# Mutations in a minibinder against an Activator of Hsp90 ATPase homologue domain protein

The target was Activator of Hsp90 ATPase homologue 1/2-like C-terminal domain-containing protein.

Target sequence: MAEYTYVTYIEGTPDQIWTALTDAAQSAEYWGHANVSDWKAGSRWEHQRTDGSGTADVVGTILEATPPARLVNTWEDPSVPEVVKPDVVTFTIESHDGIARLTVHHRNIADDEQLAIASRGWSAVLSNLKSYIELGRPLASVPWEMP

Starting binder sequence: SPGEEFDRLMDELRDELDRRFPPDDPEGARFRRAVTAYSAFMKDYRRRAAAKGRSPDNMDWLDQQRFPRMEALMARLRKDPRFRAALDRAERRA

In silico complex, binder last:
């Protein structure tokens, strides 16, 4: 099993980052998917398409939600009916004098191929998140569409 | 077309699994769920590719995650003799 950690520093508050992660309308702006849950431990969460279909491309269970500092959820592909050990994602948000440090830790990654894909995906999405919070808009071009 | 041929094969495979396993058989149910998931994934992928005007959704990297997992699932199922027998029959009929 592999794991991945991405750390970034954002001019903003932990509450702004927490809301960007958990508000369906905001996540749709920078992540291209609506994050939908009641954000309580034990509850389901969904990463829904924005095309009106209601299709979730990622689903999981909230393992911990301690706003605005910590969110832990499983990361599961709903199209694969056999899930033995789900990936787990941890968001840690710490404040420091006008900036926040966001740490994303992704564990139970199946292999090196999946690790490489996750590292590209997280870096792209979190760059968009940073732009969204600091500038009020995502990056001018969609970073995960790069060749 | 390759997409139509694939869909016919998946339909025939589901029919063959229905012939081999009663509706309440847990193994038959497992095989049918997997084939249904694979067929649905491939149809959705083709639909989105054909649309050309891609949504700003981050589907490209999500598809990169999901496709190998789906292929691995099908590879594991093809090793099961009961699934392989059903697939072989479906291939001859499709």

All structures and effects on binding reported here came from computation, not from experiment.

## Round 1. Arg69Val

In the Arg69Val variant, predicted recognition of the target was far poorer than in the starting design, which remained the incumbent. Arg69, in binder helix 3, had formed a salt bridge with target Asp87. The variant could not be placed reliably on the target, plausibly because valine has neither the charge nor the reach to engage that acidic surface.

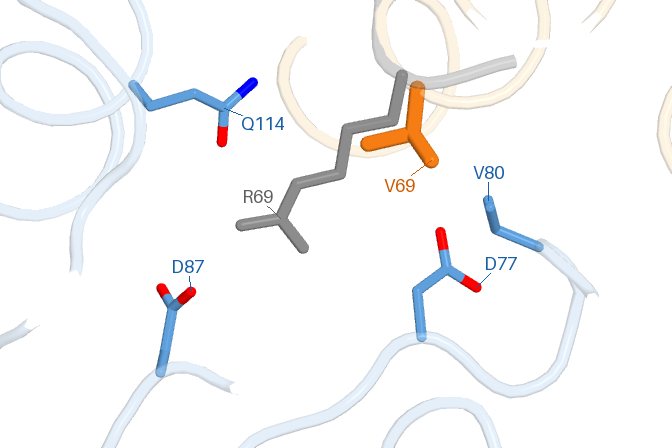
Arg69Val overlaid on the earlier pose, with the old side chain in gray, the new one in orange and target Asp77, Val80, Asp87 and Gln114 in blue. In every panel, a dashed line is a polar contact in that particular model; the description keeps to bonds found in a majority of the models.

## Round 2. Trp61Asn

Trp61Asn was expected to improve binding, and the variant became the incumbent. In helix 3, the tryptophan had rested against target Ile117, Gly121 and Trp144. Asparagine kept the Gly121 contact, hydrogen-bonded to the Ile117 backbone and made a main-chain hydrogen bond with Trp144, suggesting that a smaller residue fitted more easily against the target's backbone. Elsewhere, binder Arg69 exchanged its salt bridge with target Asp87 for one with Asp77 and gained contact with Val80.

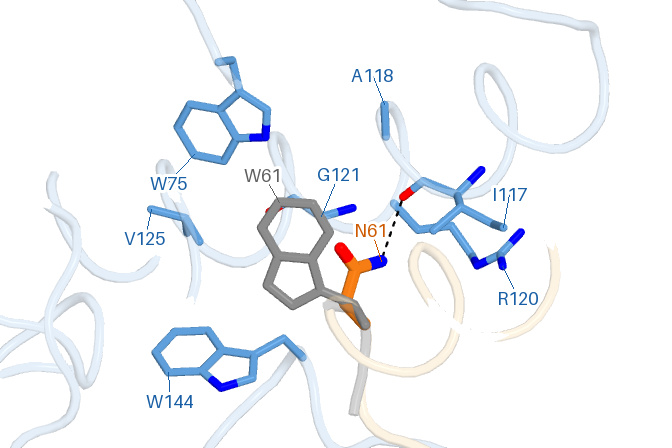
Trp61Asn among target residues including Ile117, Gly121 and Trp144.

## Round 3. Arg69His

With Arg69His, the binder was predicted to bind far less strongly than the incumbent. Arg69 had lain against target Asp77 and Val80, forming a salt bridge with Asp77 and a hydrogen bond to Gln114. No dependable binding mode emerged with histidine, which is shorter and mostly uncharged. Like the valine result, this pointed to a need for a long, cationic side chain.

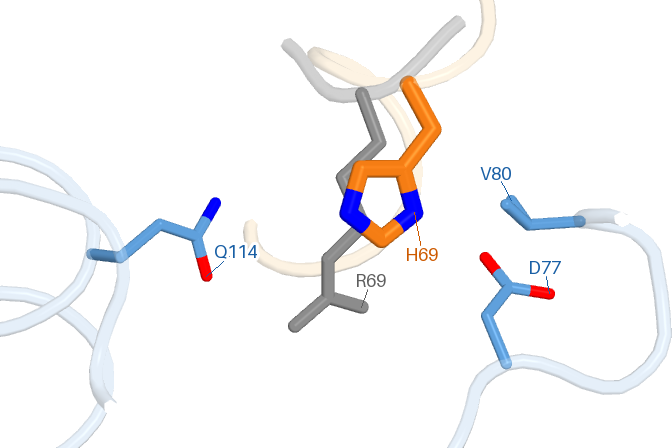
Arg69His beside target Asp77, Val80 and Gln114.

## Round 4. Asn61Phe

In the Asn61Phe variant, modelled recognition was about equal to that of the incumbent, so Asn61 was retained. Phenylalanine replaced the hydrogen bonds to the target backbone with packing against Ile117, Arg120, Gly121, Ala124 and Trp144. Binder Asp57 gained contacts with target Gly32, His33 and Trp144, while binder Lys52 lost its salt bridge to target Glu145. The gains and losses appeared to balance, implying that position 61 did not have to be polar.

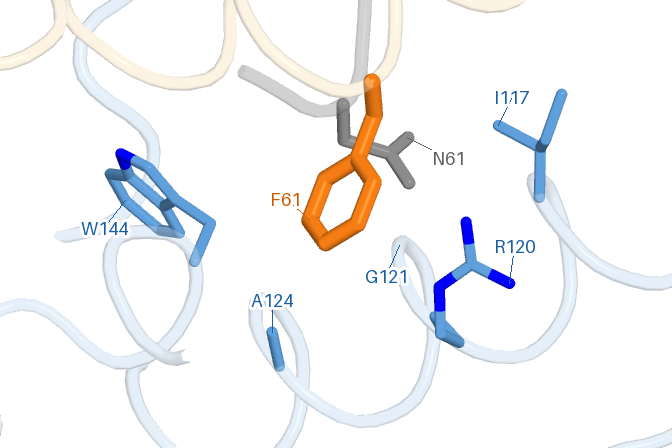
Asn61Phe with target Ile117, Arg120, Gly121, Ala124 and Trp144.

## Round 5. Met70His

Met70His was expected to improve binding greatly and was carried forward. The methionine, in helix 3, had contacted Ser79 and Val80 in a target loop. Histidine preserved this packing and added a hydrogen bond to Ser79, although binder Leu62 lost contact with target Asp57. A ring able both to pack and to hydrogen-bond probably suited this partly polar patch better than methionine did.

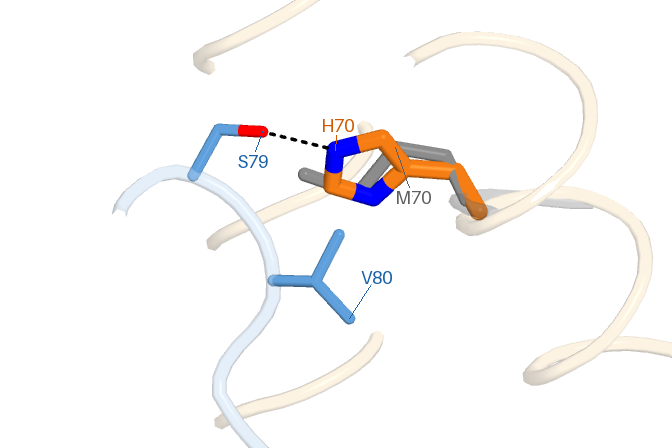
Met70His next to target Ser79 and Val80.

## Round 6. Ala34Ser

With Ala34Ser, the binder was computed to bind far less strongly than the incumbent. Ala34, in helix 2, had only grazed target Pro81, and the serine variant gave no well-defined complex. So slight a contact did not explain the loss, though serine's lower helix propensity may have contributed.

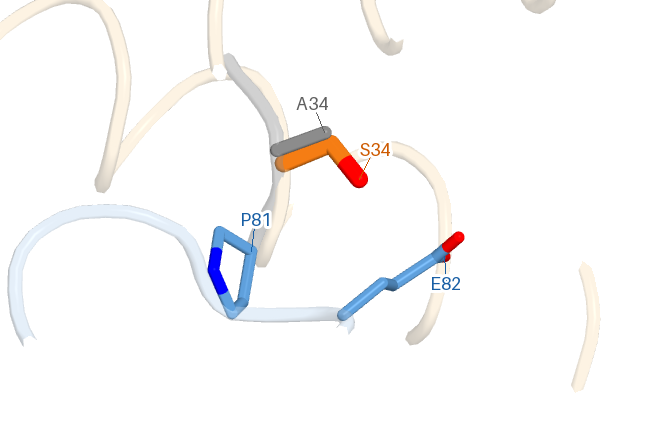
Ala34Ser superimposed on the earlier pose, near target Pro81 and Glu82.

## Round 7. Asn58Val

In the Asn58Val variant, predicted recognition roughly matched that of the incumbent, which was kept. Asn58, in a binder loop, had made marginal contact with target Glu145 and Pro147, and valine merely brushed Pro147. The position seemed too peripheral for this change in polarity to matter.

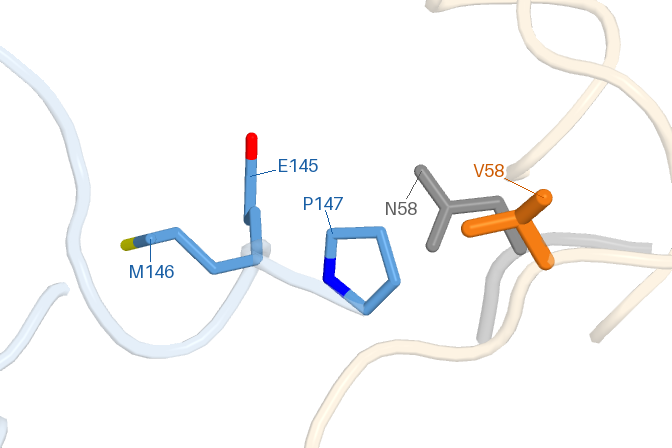
Asn58Val alongside target Glu145, Met146 and Pro147.

## Round 8. Asn61Trp

Asn61Trp, a return to the starting residue, was expected to weaken binding and was not adopted. Tryptophan lay against target Arg120, Gly121 and Trp144 and kept the main-chain bond with Trp144, but the hydrogen bond to the Ile117 backbone disappeared. Binder Leu62 regained contact with target Asp57. Because phenylalanine had given up the Ile117 bond without a net penalty, the greater bulk of the indole was a likelier cause than the missing bond alone.

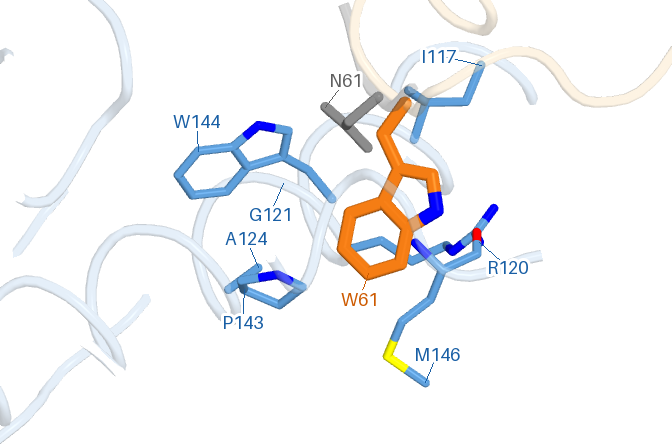
Asn61Trp amid target residues including Ile117, Arg120, Gly121 and Trp144.

## Round 9. Gln65His

Carrying Gln65His, the binder was predicted to hold the target far less strongly than the incumbent did. Gln65, in helix 3, had made a backbone hydrogen bond with target Gln114 and leaned on Ile117. The variant's position on the target was uncertain, so its contacts could not be assessed. The rigid imidazole may have fitted poorly where a flexible chain had lain along the target helix.

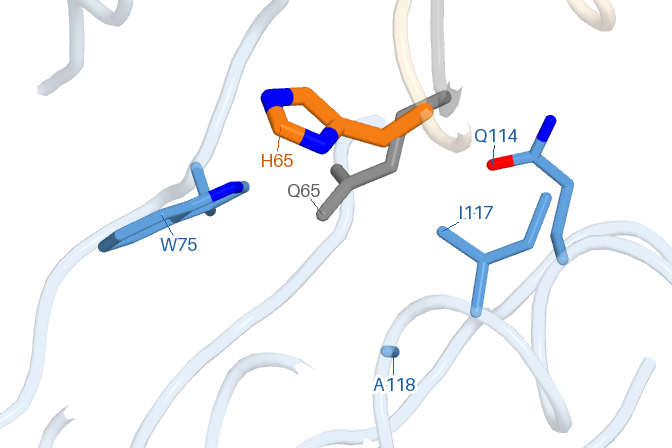
Gln65His laid onto the earlier pose, with target Trp75, Gln114, Ile117 and Ala118.

## Round 10. His70Pro

In the His70Pro variant, computed recognition was far poorer than in the incumbent. His70 had hydrogen-bonded to target Ser79 and packed against Ser79 and Val80, whereas proline yielded no credible complex. Proline cannot supply that side-chain hydrogen bond and, lacking an amide hydrogen, probably also distorted helix 3.

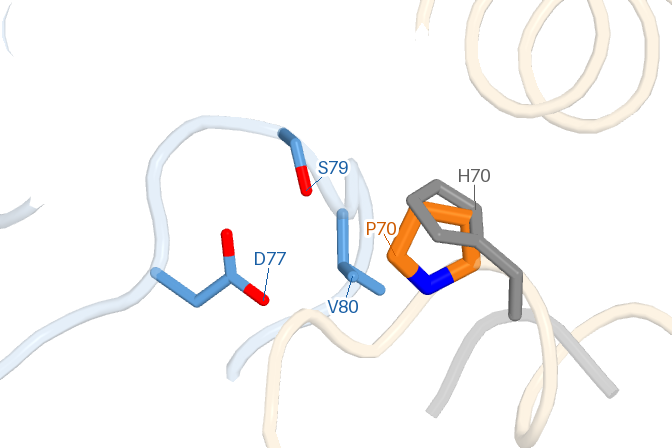
His70Pro overlaid on the earlier pose, beside target Ser79 and Val80.

## Round 11. Arg48Glu

Arg48Glu was expected to weaken binding severely, and the incumbent stood. Binder Arg48, in helix 2, had packed against target Arg49 despite their like charges. Glutamate hardly reached Arg49 and formed no salt bridge with it. The salt bridges from binder Asp44 to target Arg49 and from binder Lys52 to target Glu145 were lost, as was the contact of binder Asn61 with target Gly121.

New polar contacts from binder Gln64, Arg66 and Arg69 to target Gln114, Asp57 and Asp87, respectively, did not compensate. The charge reversal appeared to shift the wider interface without creating the ion pair that the charges suggested.

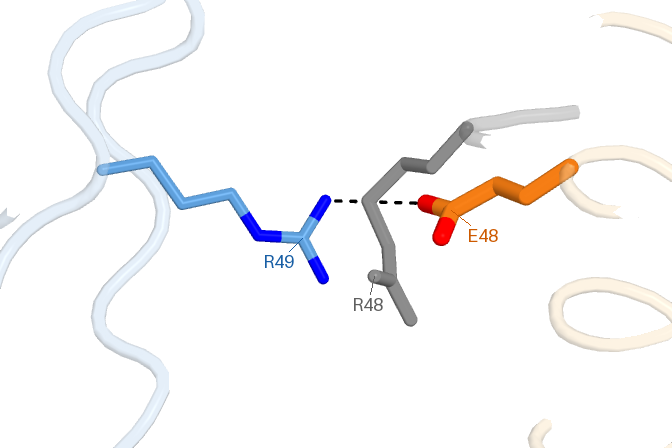
Binder Arg48Glu opposite target Arg49.

## Round 12. Gln64Thr

With Gln64Thr, the binder was modelled as binding far less strongly than the incumbent. Gln64, in helix 3, had rested on target Ile117 and hydrogen-bonded to Arg120. No trustworthy arrangement was obtained for the variant. Threonine was probably too short to serve the same roles, and its β-branching is unfavorable in helices.

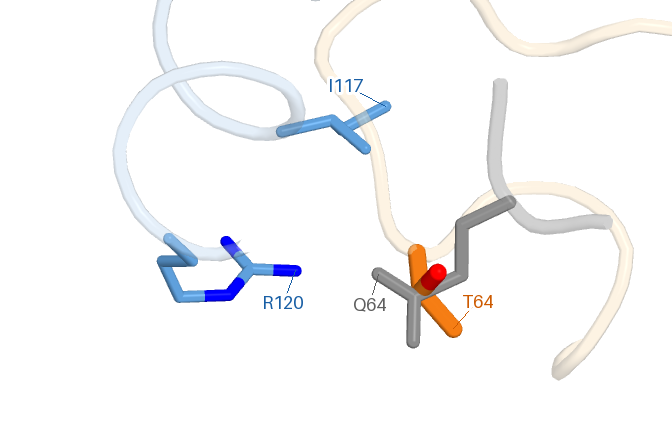
Gln64Thr superimposed on the earlier pose, with target Ile117 and Arg120.

## Round 13. Arg48Tyr

In the Arg48Tyr variant, predicted recognition fell far below that of the incumbent. Tyrosine removed the like charge beside target Arg49, but the binder no longer had a well-determined placement. Since neither an acidic nor a neutral aromatic replacement was tolerated, the packing of the long arginine side chain may have outweighed any repulsion.

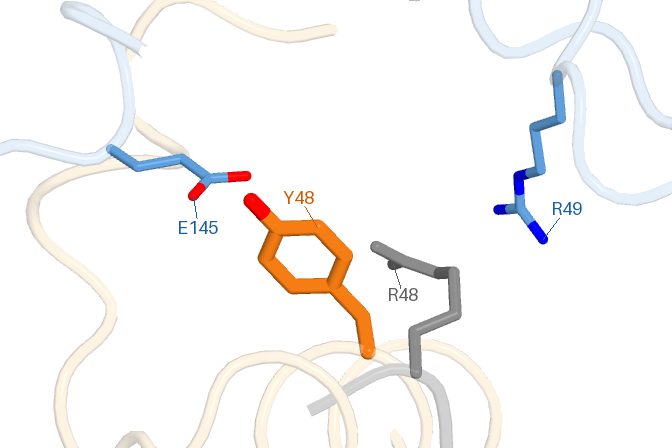
Arg48Tyr laid onto the earlier pose, near target Arg49 and Glu145.

## Round 14. Leu62Lys

Leu62Lys was expected to weaken binding sharply and was discarded. In the incumbent, Leu62 of helix 3 had sat loosely against target His33, His47, Asp57 and Val58. Lysine packed against target Asp57 without forming a salt bridge. The contacts did not account for so large a loss, although partial burial of an unpaired charge was one possibility.

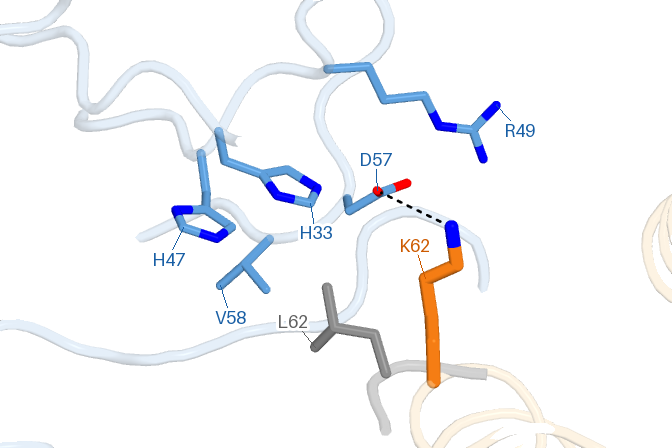
Leu62Lys with target His33, His47, Arg49, Asp57 and Val58.

## Round 15. Pro68Ser

With Pro68Ser, the binder was predicted to bind more strongly, and it became the incumbent. The proline, in helix 3, had simply packed against target Glu113, whereas serine hydrogen-bonded to it. Binder Asn61 and Leu62 gained packing against target Trp144 and Asp57, respectively. Binder Gln65 left target Gln114 and Ile117 for a hydrogen bond to Trp75, and binder Arg69 ceased packing against target Asp77. The benefit could have come from pairing a hydroxyl with the carboxylate, from relieving the helix of a proline, or from both.

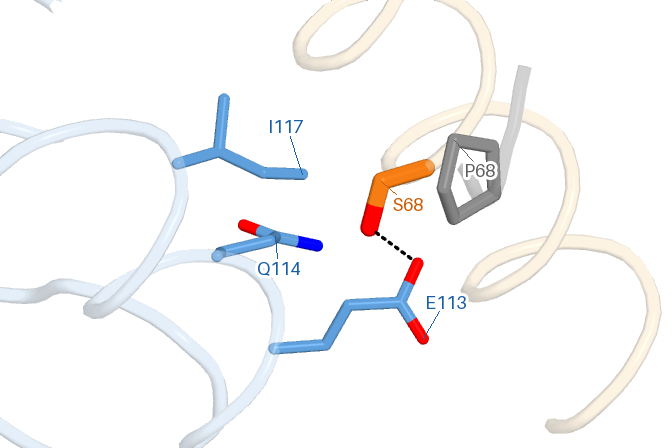
Pro68Ser beside target Glu113, Gln114 and Ile117.

## Round 16. Gln65Met

In the Gln65Met variant, computed recognition was about the same as in the incumbent, and Gln65 was retained. Methionine traded the hydrogen bond to target Trp75 for packing against Gln114, Ile117 and Ala118, while binder Arg66 lost its packing against target Asp57. Together with the histidine result, obtained in an earlier background, this suggested that a flexible, unbranched shape mattered more than polarity here.

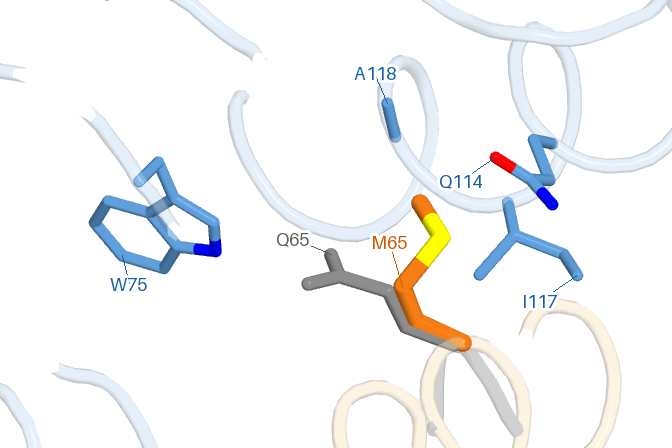
Gln65Met among target Trp75, Gln114, Ile117 and Ala118.

## Final design

The best design was Trp61Asn+Pro68Ser+Met70His, which was predicted to bind far better than the starting design and had a confidently modelled interface.

Final binder sequence: SPGEEFDRLMDELRDELDRRFPPDDPEGARFRRAVTAYSAFMKDYRRRAAAKGRSPDNMDNLDQQRFSRHEALMARLRKDPRFRAALDRAERRA

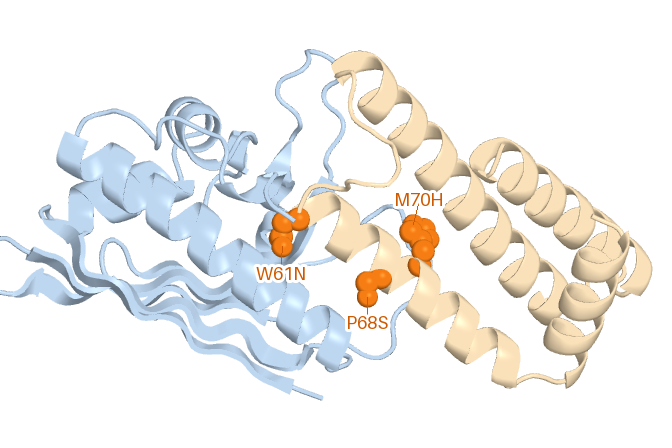
The whole final complex, with the target in pale blue, the binder in pale orange and the side chains of Trp61Asn+Pro68Ser+Met70His as orange spheres.

## What the predictions favored

Binder helix 3 carried most of the interface. The predictions favored asparagine or phenylalanine at position 61, against target Ile117, Gly121 and Trp144; a small hydrogen-bond donor, serine, at 68, facing target Glu113; and histidine at 70, combining packing with a hydrogen bond at target Ser79. They also favored glutamine at 64, reaching target Arg120, a flexible glutamine or methionine at 65, nonpolar leucine at 62, and arginine at 69 near target Asp77 and Asp87.

In helix 2, the preferred residues were alanine at 34 and arginine at 48. The final model also contained salt bridges from binder Arg30, Asp44 and Arg54 to target Glu82, Arg49 and Glu145, respectively, and from binder Arg66 to target Asp57 and Asp77, although these binder positions were not varied.

The predictions argued against tryptophan at 61, lysine at 62, threonine at 64, histidine at 65, proline at 68 or 70, and serine at 34. They likewise disfavored shorter, uncharged residues at 69, and replacing binder Arg48 merely because it lay beside a like charge.